# Substitutions in a minibinder against MraZ

The target was the transcriptional regulator MraZ from a Verrucomicrobiota bacterium.

Target sequence: MESPQGVQSIFTGEFRHAMDAKNRVTIPSRWRRGEIDEFFAIPNLKGGFMMVMPPGEFTRLAAKVEHDLSLKPDERTKFLRQFSSKAQHVTGDKQGRIVLPDEQCKLLKLQSEVVLVGNYFRFEIWDPETWQKATEEDGPTFSYLLERIGI

Starting binder: GRDPRSPEFLREFLRELRRRLEREFPGIDFDRKMRDLARSLAFFARFFKSPESARRIMRSVVEGVILDGKSGEELRRLSEALREFFREFFR

Predicted structure:
Amino acid sequence: MESPQGVQSIFTGEFRHAMDAKNRVTIPSRWRRGEIDEFFAIPNLKGGFMMVMPPGEFTRLAAKVEHDLSLKPDERTKFLRQFSSKAQHVTGDKQGRIVLPDEQCKLLKLQSEVVLVGNYFRFEIWDPETWQKATEEDGPTFSYLLERIGI
Amino acid sequence: GRDPRSPEFLREFLRELRRRLEREFPGIDFDRKMRDLARSLAFFARFFKSPESARRIMRSVVEGVILDGKSGEELRRLSEALREFFREFFR
């Protein structure tokens, strides 16, 4: 017998939502664990999207890097500094909306309409045009990987 | 009540959590995960805006660390133990 409340949040699907003038975006109802959800938002400027994750996923990723012996100590420190310093706490309201940080939205071209994309233990928020280009570039790799793992 | 940001509260939380986990799962070594939790919860304490916010953040962090790498029956049993622990500790 498994309890949904005891399992890590899993984010699947692709959704388009308006973003209002105060940078509010509605989180899909199937991604909500309760009335109020806690997240951390981190911009991935090179990738062109905002990563959004529960505190547990943030911790898990930080611990993974901290314990990764294939990285030099200064590389781990630099990553954790960027990862932590760019993270902003975002809380969902009772209507399931989150307010995205204004500076990050400007840097990532998030305005008026965004695409919310599940990424298993986290989700991503994309400018629609940037997302379109990314999916066009990623298609062949996904097909190859499905074949490689036997699906 | 107690201030979730205080080192005393967090130490008691971690002590009680470890006791519960070691009692129910004596074959699992929790040392590294408990150290990661201690560091992480100390970091996240600044974001505890209310007792309810603290509970939500702490639960997310504990689940992310304790359940990492677990699957099948072990995941189910650990998840249940964590649910019971949070219900009892925050009663």

Nothing was measured in the laboratory: every structure and outcome here was a computational prediction.

## Lys49Tyr + Arg56Met

In the starting binder, loop residue Lys49 grazed target His89, while Arg56 in helix 3 lay against target Ile36 and formed a salt bridge with target Glu38. Lys49Tyr + Arg56Met made for a far worse predicted binder.

The variant could not be placed reliably on the target. Methionine cannot form a salt bridge, which may explain the loss, although the tyrosine could have contributed.

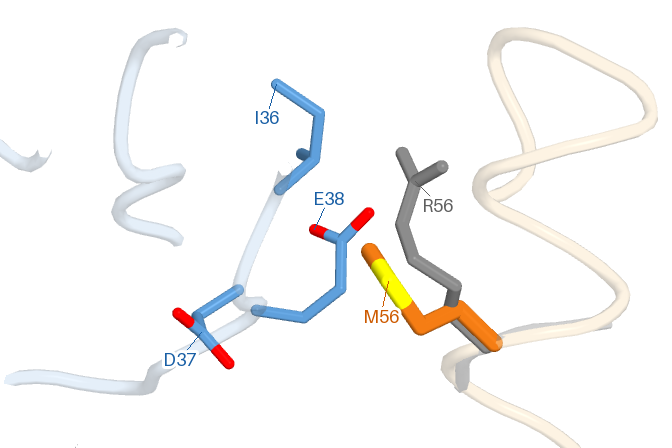
Arg56Met overlaid on the earlier design's pose, with the old side chain gray, the new one orange and target Ile36, Asp37 and Glu38 blue. The close-ups each come from a single predicted structure, whose polar contacts are dashed; the text goes by what most predictions agree on, which may be fewer bonds.

## Ser60Arg + Glu63Gln

Ser60, in binder helix 3, rested on target Pro55 and hydrogen-bonded to the backbone of target Gly56; binder Glu63 brushed target Val7 and Gln8. The binding prediction for Ser60Arg + Glu63Gln was a large loss.

No dependable pose emerged. Arginine may be too large for a site so near the target's backbone, but neither substitution was tested alone.

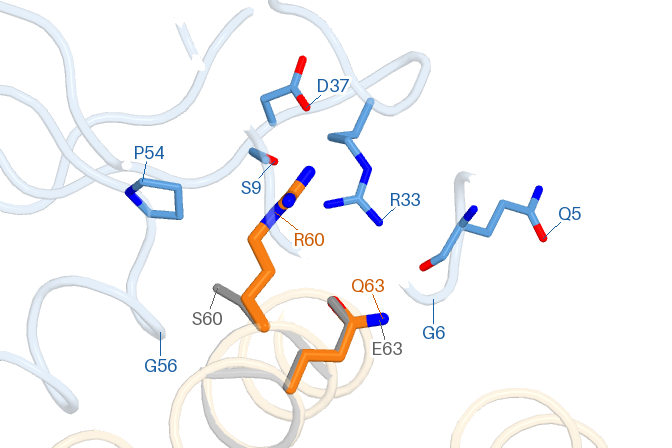
Ser60Arg + Glu63Gln overlaid on the earlier design's pose, near target Gly6, Arg33, Pro54 and Gly56.

## Asp36Val

Asp36, in binder helix 2, leaned on and hydrogen-bonded to target His67, close to the like charge of target Glu66. With Asp36Val, the binder was predicted to be poorer than the best design so far.

Valine touched target Ala63 instead. The polar link to the histidine was apparently worth more than relief from charge repulsion.

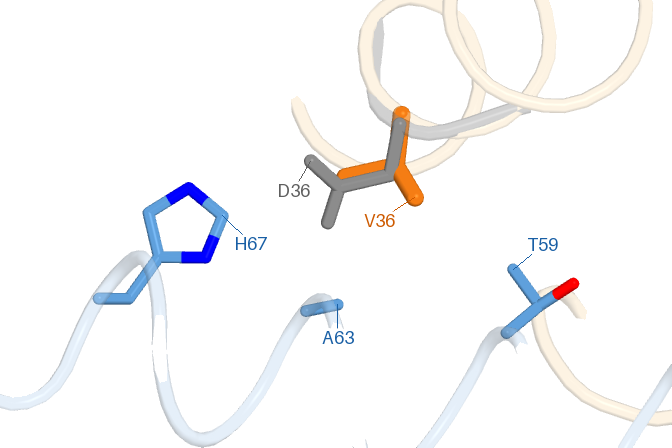
Asp36Val with target Thr59, Ala63 and His67.

## Lys49Arg

Binder Lys49 made only glancing contact with target His89. Under Lys49Arg, the modelled interface became neither stronger nor weaker, and the starting design was retained.

Arginine found no lasting partner, suggesting that this loop side chain contributed little.

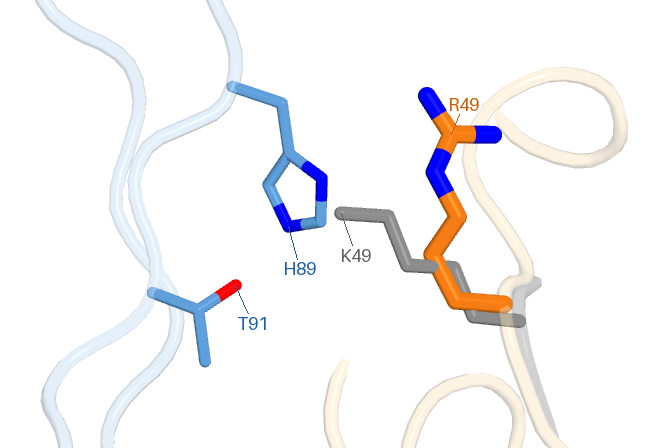
Lys49Arg with target His89 and Thr91.

## Phe44His

Phe44, in binder helix 2, sat against a hydrophobic patch formed by target Phe40, Pro55 and Phe58. Phe44His made for a better predicted binder and was carried forward.

Histidine stayed against target Phe40 and Pro55 but left Phe58. Packing also lapsed between binder Asp36 and target His67, and between binder Val65 and target Thr59. These losses did not explain the gain, though a smaller, more polar ring may have suited the site.

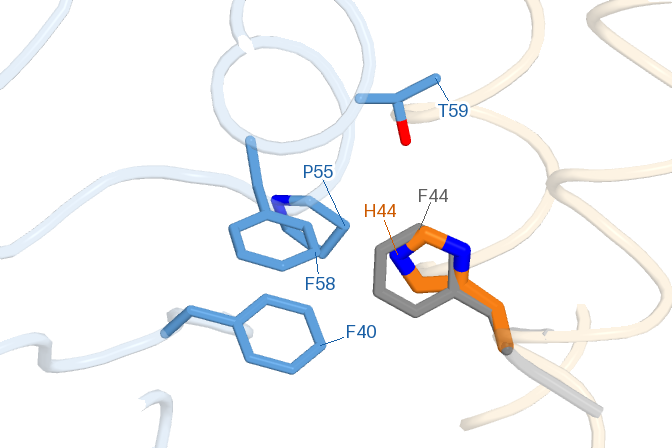
Phe44His with target Phe40, Pro55, Phe58 and Thr59.

## Ile57Leu + Glu63Met

In binder helix 3, Ile57 nestled against target Glu38 and Pro55, while Glu63 just reached target Val7. The computed result for Ile57Leu + Glu63Met was a large loss of binding.

The variant had no reliable pose. Leucine branches farther from the backbone than isoleucine and may have fitted poorly, but removing the glutamate could also have mattered.

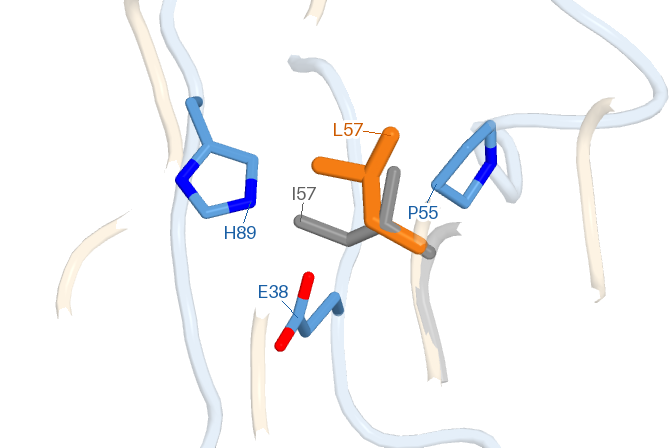
Ile57Leu with target Glu38, Pro55 and His89.

## Arg56Lys

Binder Arg56 stretched across target Ile36 and Glu38, pairing with the latter's charge. Arg56Lys was expected to bind less well than the best design so far.

Lysine formed a salt bridge with target Asp37 instead. Binder Asp36 regained its packing against target His67, and binder Ser53 hydrogen-bonded to target Glu38, without making up the difference. Positive charge alone seemed insufficient; arginine's reach and flat guanidinium group probably mattered.

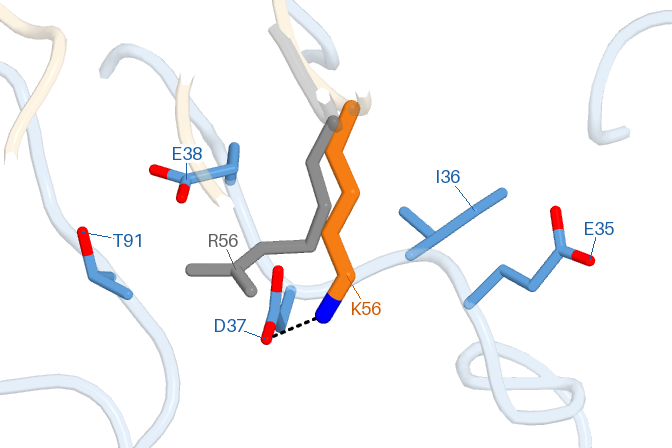
Arg56Lys with target Ile36, Asp37 and Glu38.

## Ala45Ile + Arg83Ile

Neither Ala45 in binder helix 2 nor Arg83 in helix 4 touched the target consistently. Under Ala45Ile + Arg83Ile, the predicted interface became stronger, and both substitutions were kept.

Ile83 settled against target Gly6, while Ile45 made no persistent contact. Packing also appeared between binder Asp36 and target His67, and between binder Ser40 and target Thr59. The new nonpolar contact or a subtle adjustment of the helices could have helped, so the credit could not be divided.

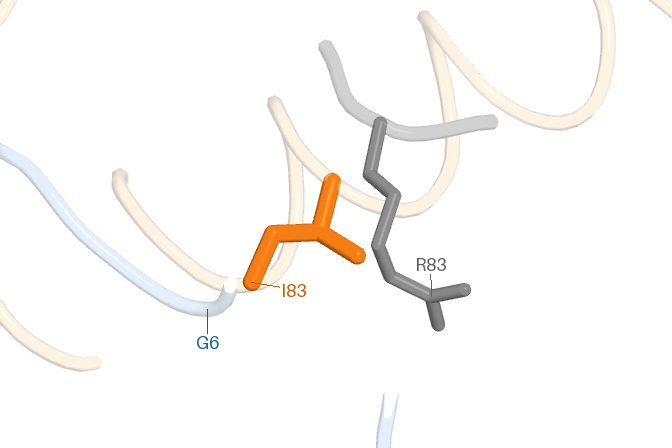
Arg83Ile with target Gly6.

## Arg56Trp

Binder Arg56 still lay against target Ile36 and paired with target Glu38. Arg56Trp made for a much worse binder in the prediction.

Tryptophan spread over target Arg33, Asp37, Glu38, Pro54 and Pro55 and hydrogen-bonded to the backbone of target Ile36, while binder Ser53 bonded to target Glu38. Broad contact from a neutral ring apparently could not replace a well-placed charge on this acidic patch.

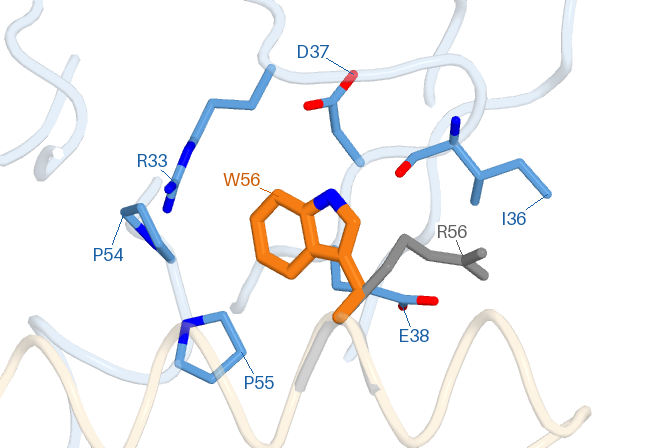
Arg56Trp with target Arg33, Ile36, Asp37, Glu38, Pro54 and Pro55.

## Ser40Gly

Ser40, in binder helix 2, touched and hydrogen-bonded to target Thr59. The binding prediction for Ser40Gly was a gain, and the variant became the best design so far.

Glycine scarcely reached the threonine, but binder His44 now hydrogen-bonded to it and renewed its packing against target Pro55. Binder Asp36 also met target Ala63. Although glycine usually costs helix stability, removing the side chain may have let its neighbors seat better.

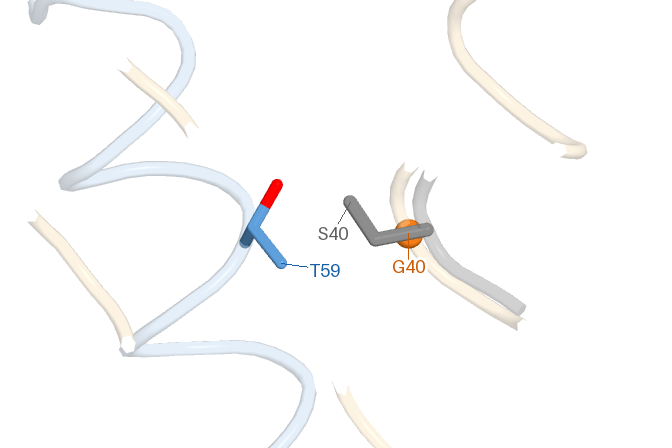
Ser40Gly with target Thr59.

## Arg39Gln + Phe47Tyr

In binder helix 2, Arg39 formed a salt bridge with target Glu66, and Phe47 lay against target Phe40 and His89. Arg39Gln + Phe47Tyr was predicted to be on par with the best design so far and was not adopted.

Tyrosine preserved the ring contacts, whereas glutamine had no stable partner. The salt bridge seemed dispensable, unless the two substitutions offset each other.

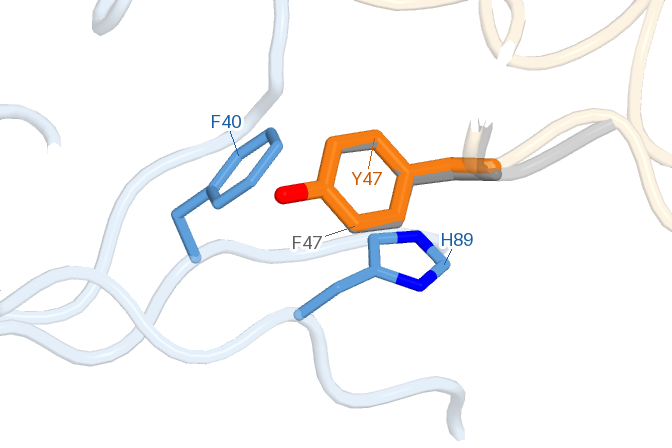
Phe47Tyr with target Phe40 and His89.

## Ile57Thr + Ser60Leu

Binder Ile57 and Ser60 both touched target Pro55; the former also met target Glu38, and the latter bonded to the backbone of target Gly56. Under Ile57Thr + Ser60Leu, the modelled interface became far weaker.

Both new residues still touched the proline. Thr57 hydrogen-bonded to target Glu38, and Leu60 reached target Ile36 but lacked the backbone bond. Binder Arg56 lost its contact with target Ile36 and its salt bridge with Glu38, turning to target Glu35 and Asp37, while binder Glu63 lost a salt bridge with target Arg33. Together, the substitutions seemed to disturb the anchoring of helix 3.

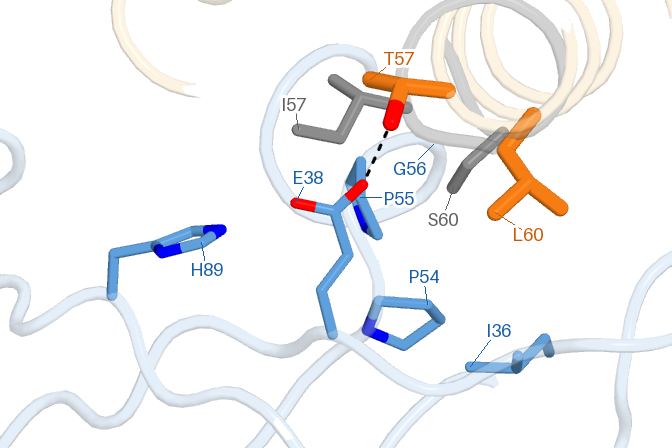
Ile57Thr + Ser60Leu with target Ile36, Glu38, Pro55 and Gly56.

## Lys49Ser + Ser53Lys

Binder Lys49 had no regular partner, and Ser53 in helix 3 only skimmed target Glu38. Lys49Ser + Ser53Lys left predicted binding essentially unchanged and was not kept.

Ser49 remained unengaged, while Lys53 lay along target Glu38 and hydrogen-bonded to target Thr91. Such contacts may have only repaid the cost of ordering and desolvating a flexible lysine.

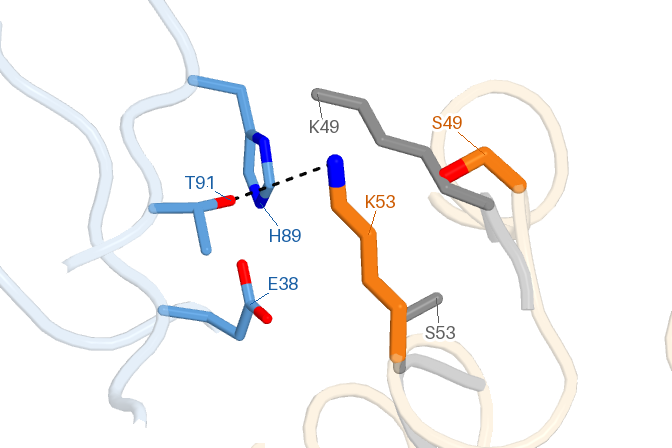
Lys49Ser + Ser53Lys with target Glu38, His89 and Thr91.

## Leu67Asn

Leu67, in binder helix 3, rested against target Gln8. The binding prediction for Leu67Asn was no appreciable change, so leucine stayed.

Asn67 and binder Glu63 both hydrogen-bonded to the backbone of target Gly6, and binder Leu75 met target Val7. Meanwhile, binder Arg39 lost its salt bridge with target Glu66. The target's N-terminal segment appeared to accept alternative contacts without net benefit.

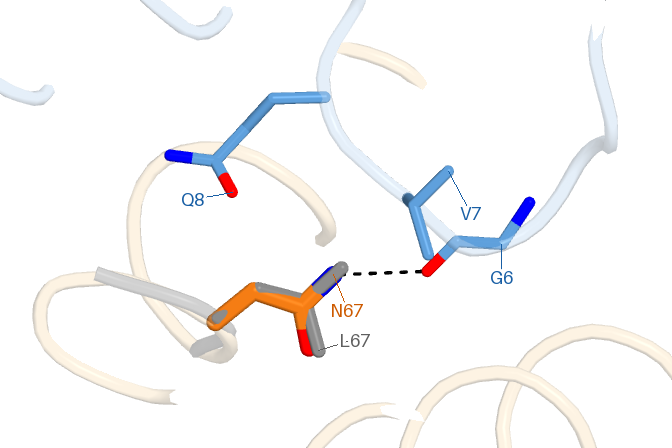
Leu67Asn with target Gly6, Val7 and Gln8.

## Arg32Met

Arg32, in binder helix 2, lay against target His67 and hydrogen-bonded to it. With Arg32Met, the binder was expected to roughly match the best design so far, which was retained.

Methionine kept the packing without the hydrogen bond, suggesting that a long side chain beside the histidine sufficed.

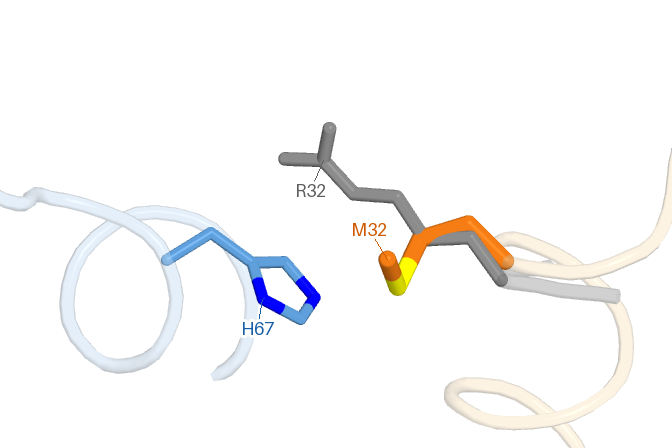
Arg32Met with target His67.

## Arg56Leu + Leu67Ile

Binder Arg56 covered target Ile36 and formed its salt bridge with target Glu38, while binder Leu67 touched target Gln8. Under Arg56Leu + Leu67Ile, the computed interface became much weaker.

Leu56 hardly reached the arginine's former partners. Ile67 contacted target Val7 and Gln8, and binder Ser53 gained a hydrogen bond to target Glu38. Given the earlier variants, losing the arginine was the likelier cause, although this pair did not isolate it.

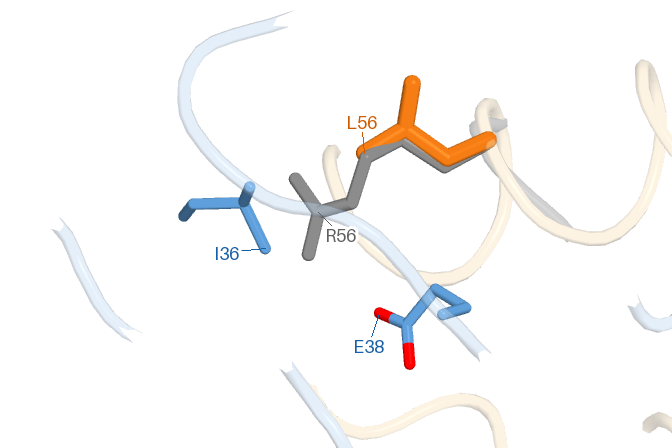
Arg56Leu with target Ile36 and Glu38.

## Arg59Gln + Gly64Ser

In binder helix 3, Arg59 lightly touched target Gln5 and Arg33, and Gly64 grazed target Gln8, Gly56 and Arg60. Arg59Gln + Gly64Ser made for a far worse predicted binder.

Gln59 remained just within reach of target Arg33. Ser64 pressed against target Gly56 and hydrogen-bonded to target Gln8 and the backbone of target Glu57. These added contacts did not explain the loss. Even serine may have crowded a close approach, or the arginine's charge may have mattered.

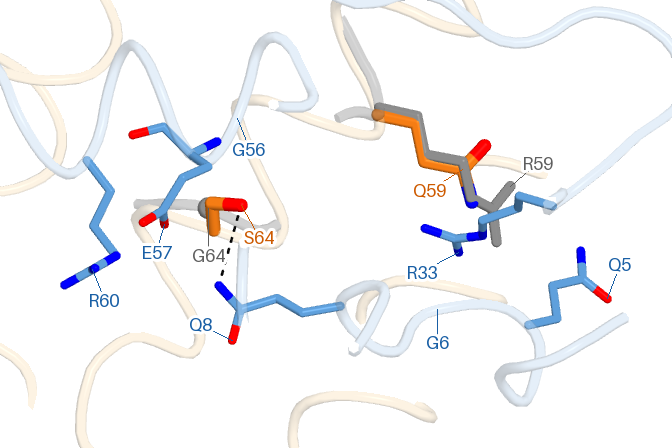
Arg59Gln + Gly64Ser with target Gln8, Arg33, Gly56, Glu57 and Arg60.

## Asp68Val

Asp68, in the binder loop after helix 3, lay against target Arg60 and formed a salt bridge with it. The binding prediction for Asp68Val was a loss.

Valine still touched the arginine, which suggested that the charge pairing was the valuable part of the contact.

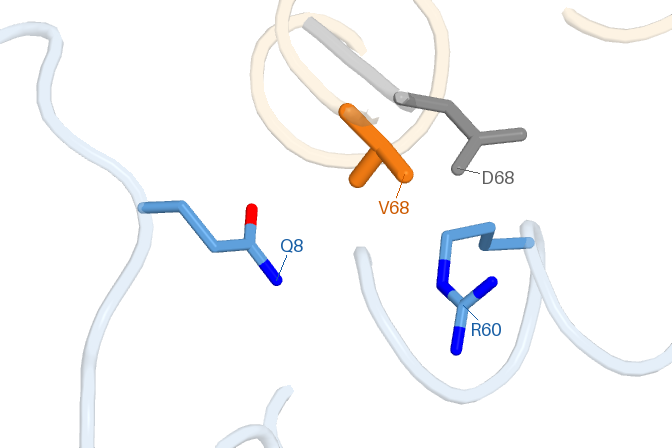
Asp68Val with target Gln8 and Arg60.

## The final design

The best design overall carried Ser40Gly + Phe44His + Ala45Ile + Arg83Ile. It was predicted to bind far better than the starting design, and its interface was modelled with confidence.

Final binder: GRDPRSPEFLREFLRELRRRLEREFPGIDFDRKMRDLARGLAFHIRFFKSPESARRIMRSVVEGVILDGKSGEELRRLSEALIEFFREFFR

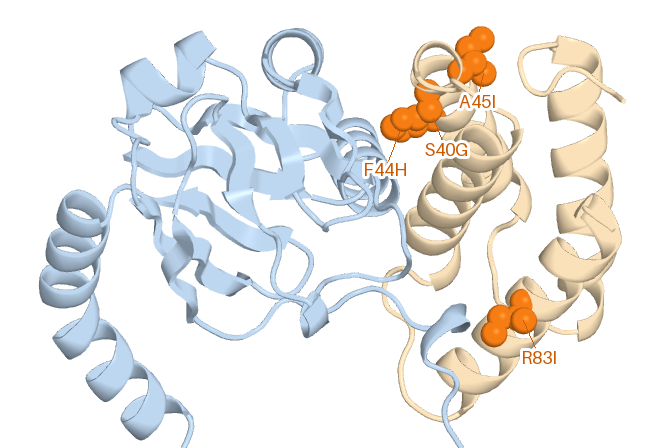
The whole final complex, with the target pale blue, the binder pale orange and side chains that differ from the start as orange spheres.

## What MraZ wants from a binder

On binder helix 3, the predictions most clearly favored arginine at position 56, lying across target Ile36 and paired with target Glu38. They also favored keeping Ile57 against target Pro55, a small hydrogen-bonding Ser60 beside target Gly56, and Gly64, although that evidence came only from paired substitutions. Just beyond the helix, acidic Asp68 was preferred opposite target Arg60.

On binder helix 2, they favored Asp36 bonded to target His67, and glycine at position 40 alongside a histidine at 44 that could touch target Phe40 and Pro55 while bonding to target Thr59. Either aromatic ring tried at position 47 contacted target Phe40 and His89. Isoleucines at binder positions 45 and 83 were favored as a pair, with the latter against target Gly6.

Binder positions 32, 39, 49, 53 and 67 each tolerated at least one substitution. The predictions argued against replacing Arg56, even with lysine, against exchanging Asp36 or Asp68 for valine and, less certainly, against adding bulk at positions 60 and 64, where helix 3 ran close to the target's backbone.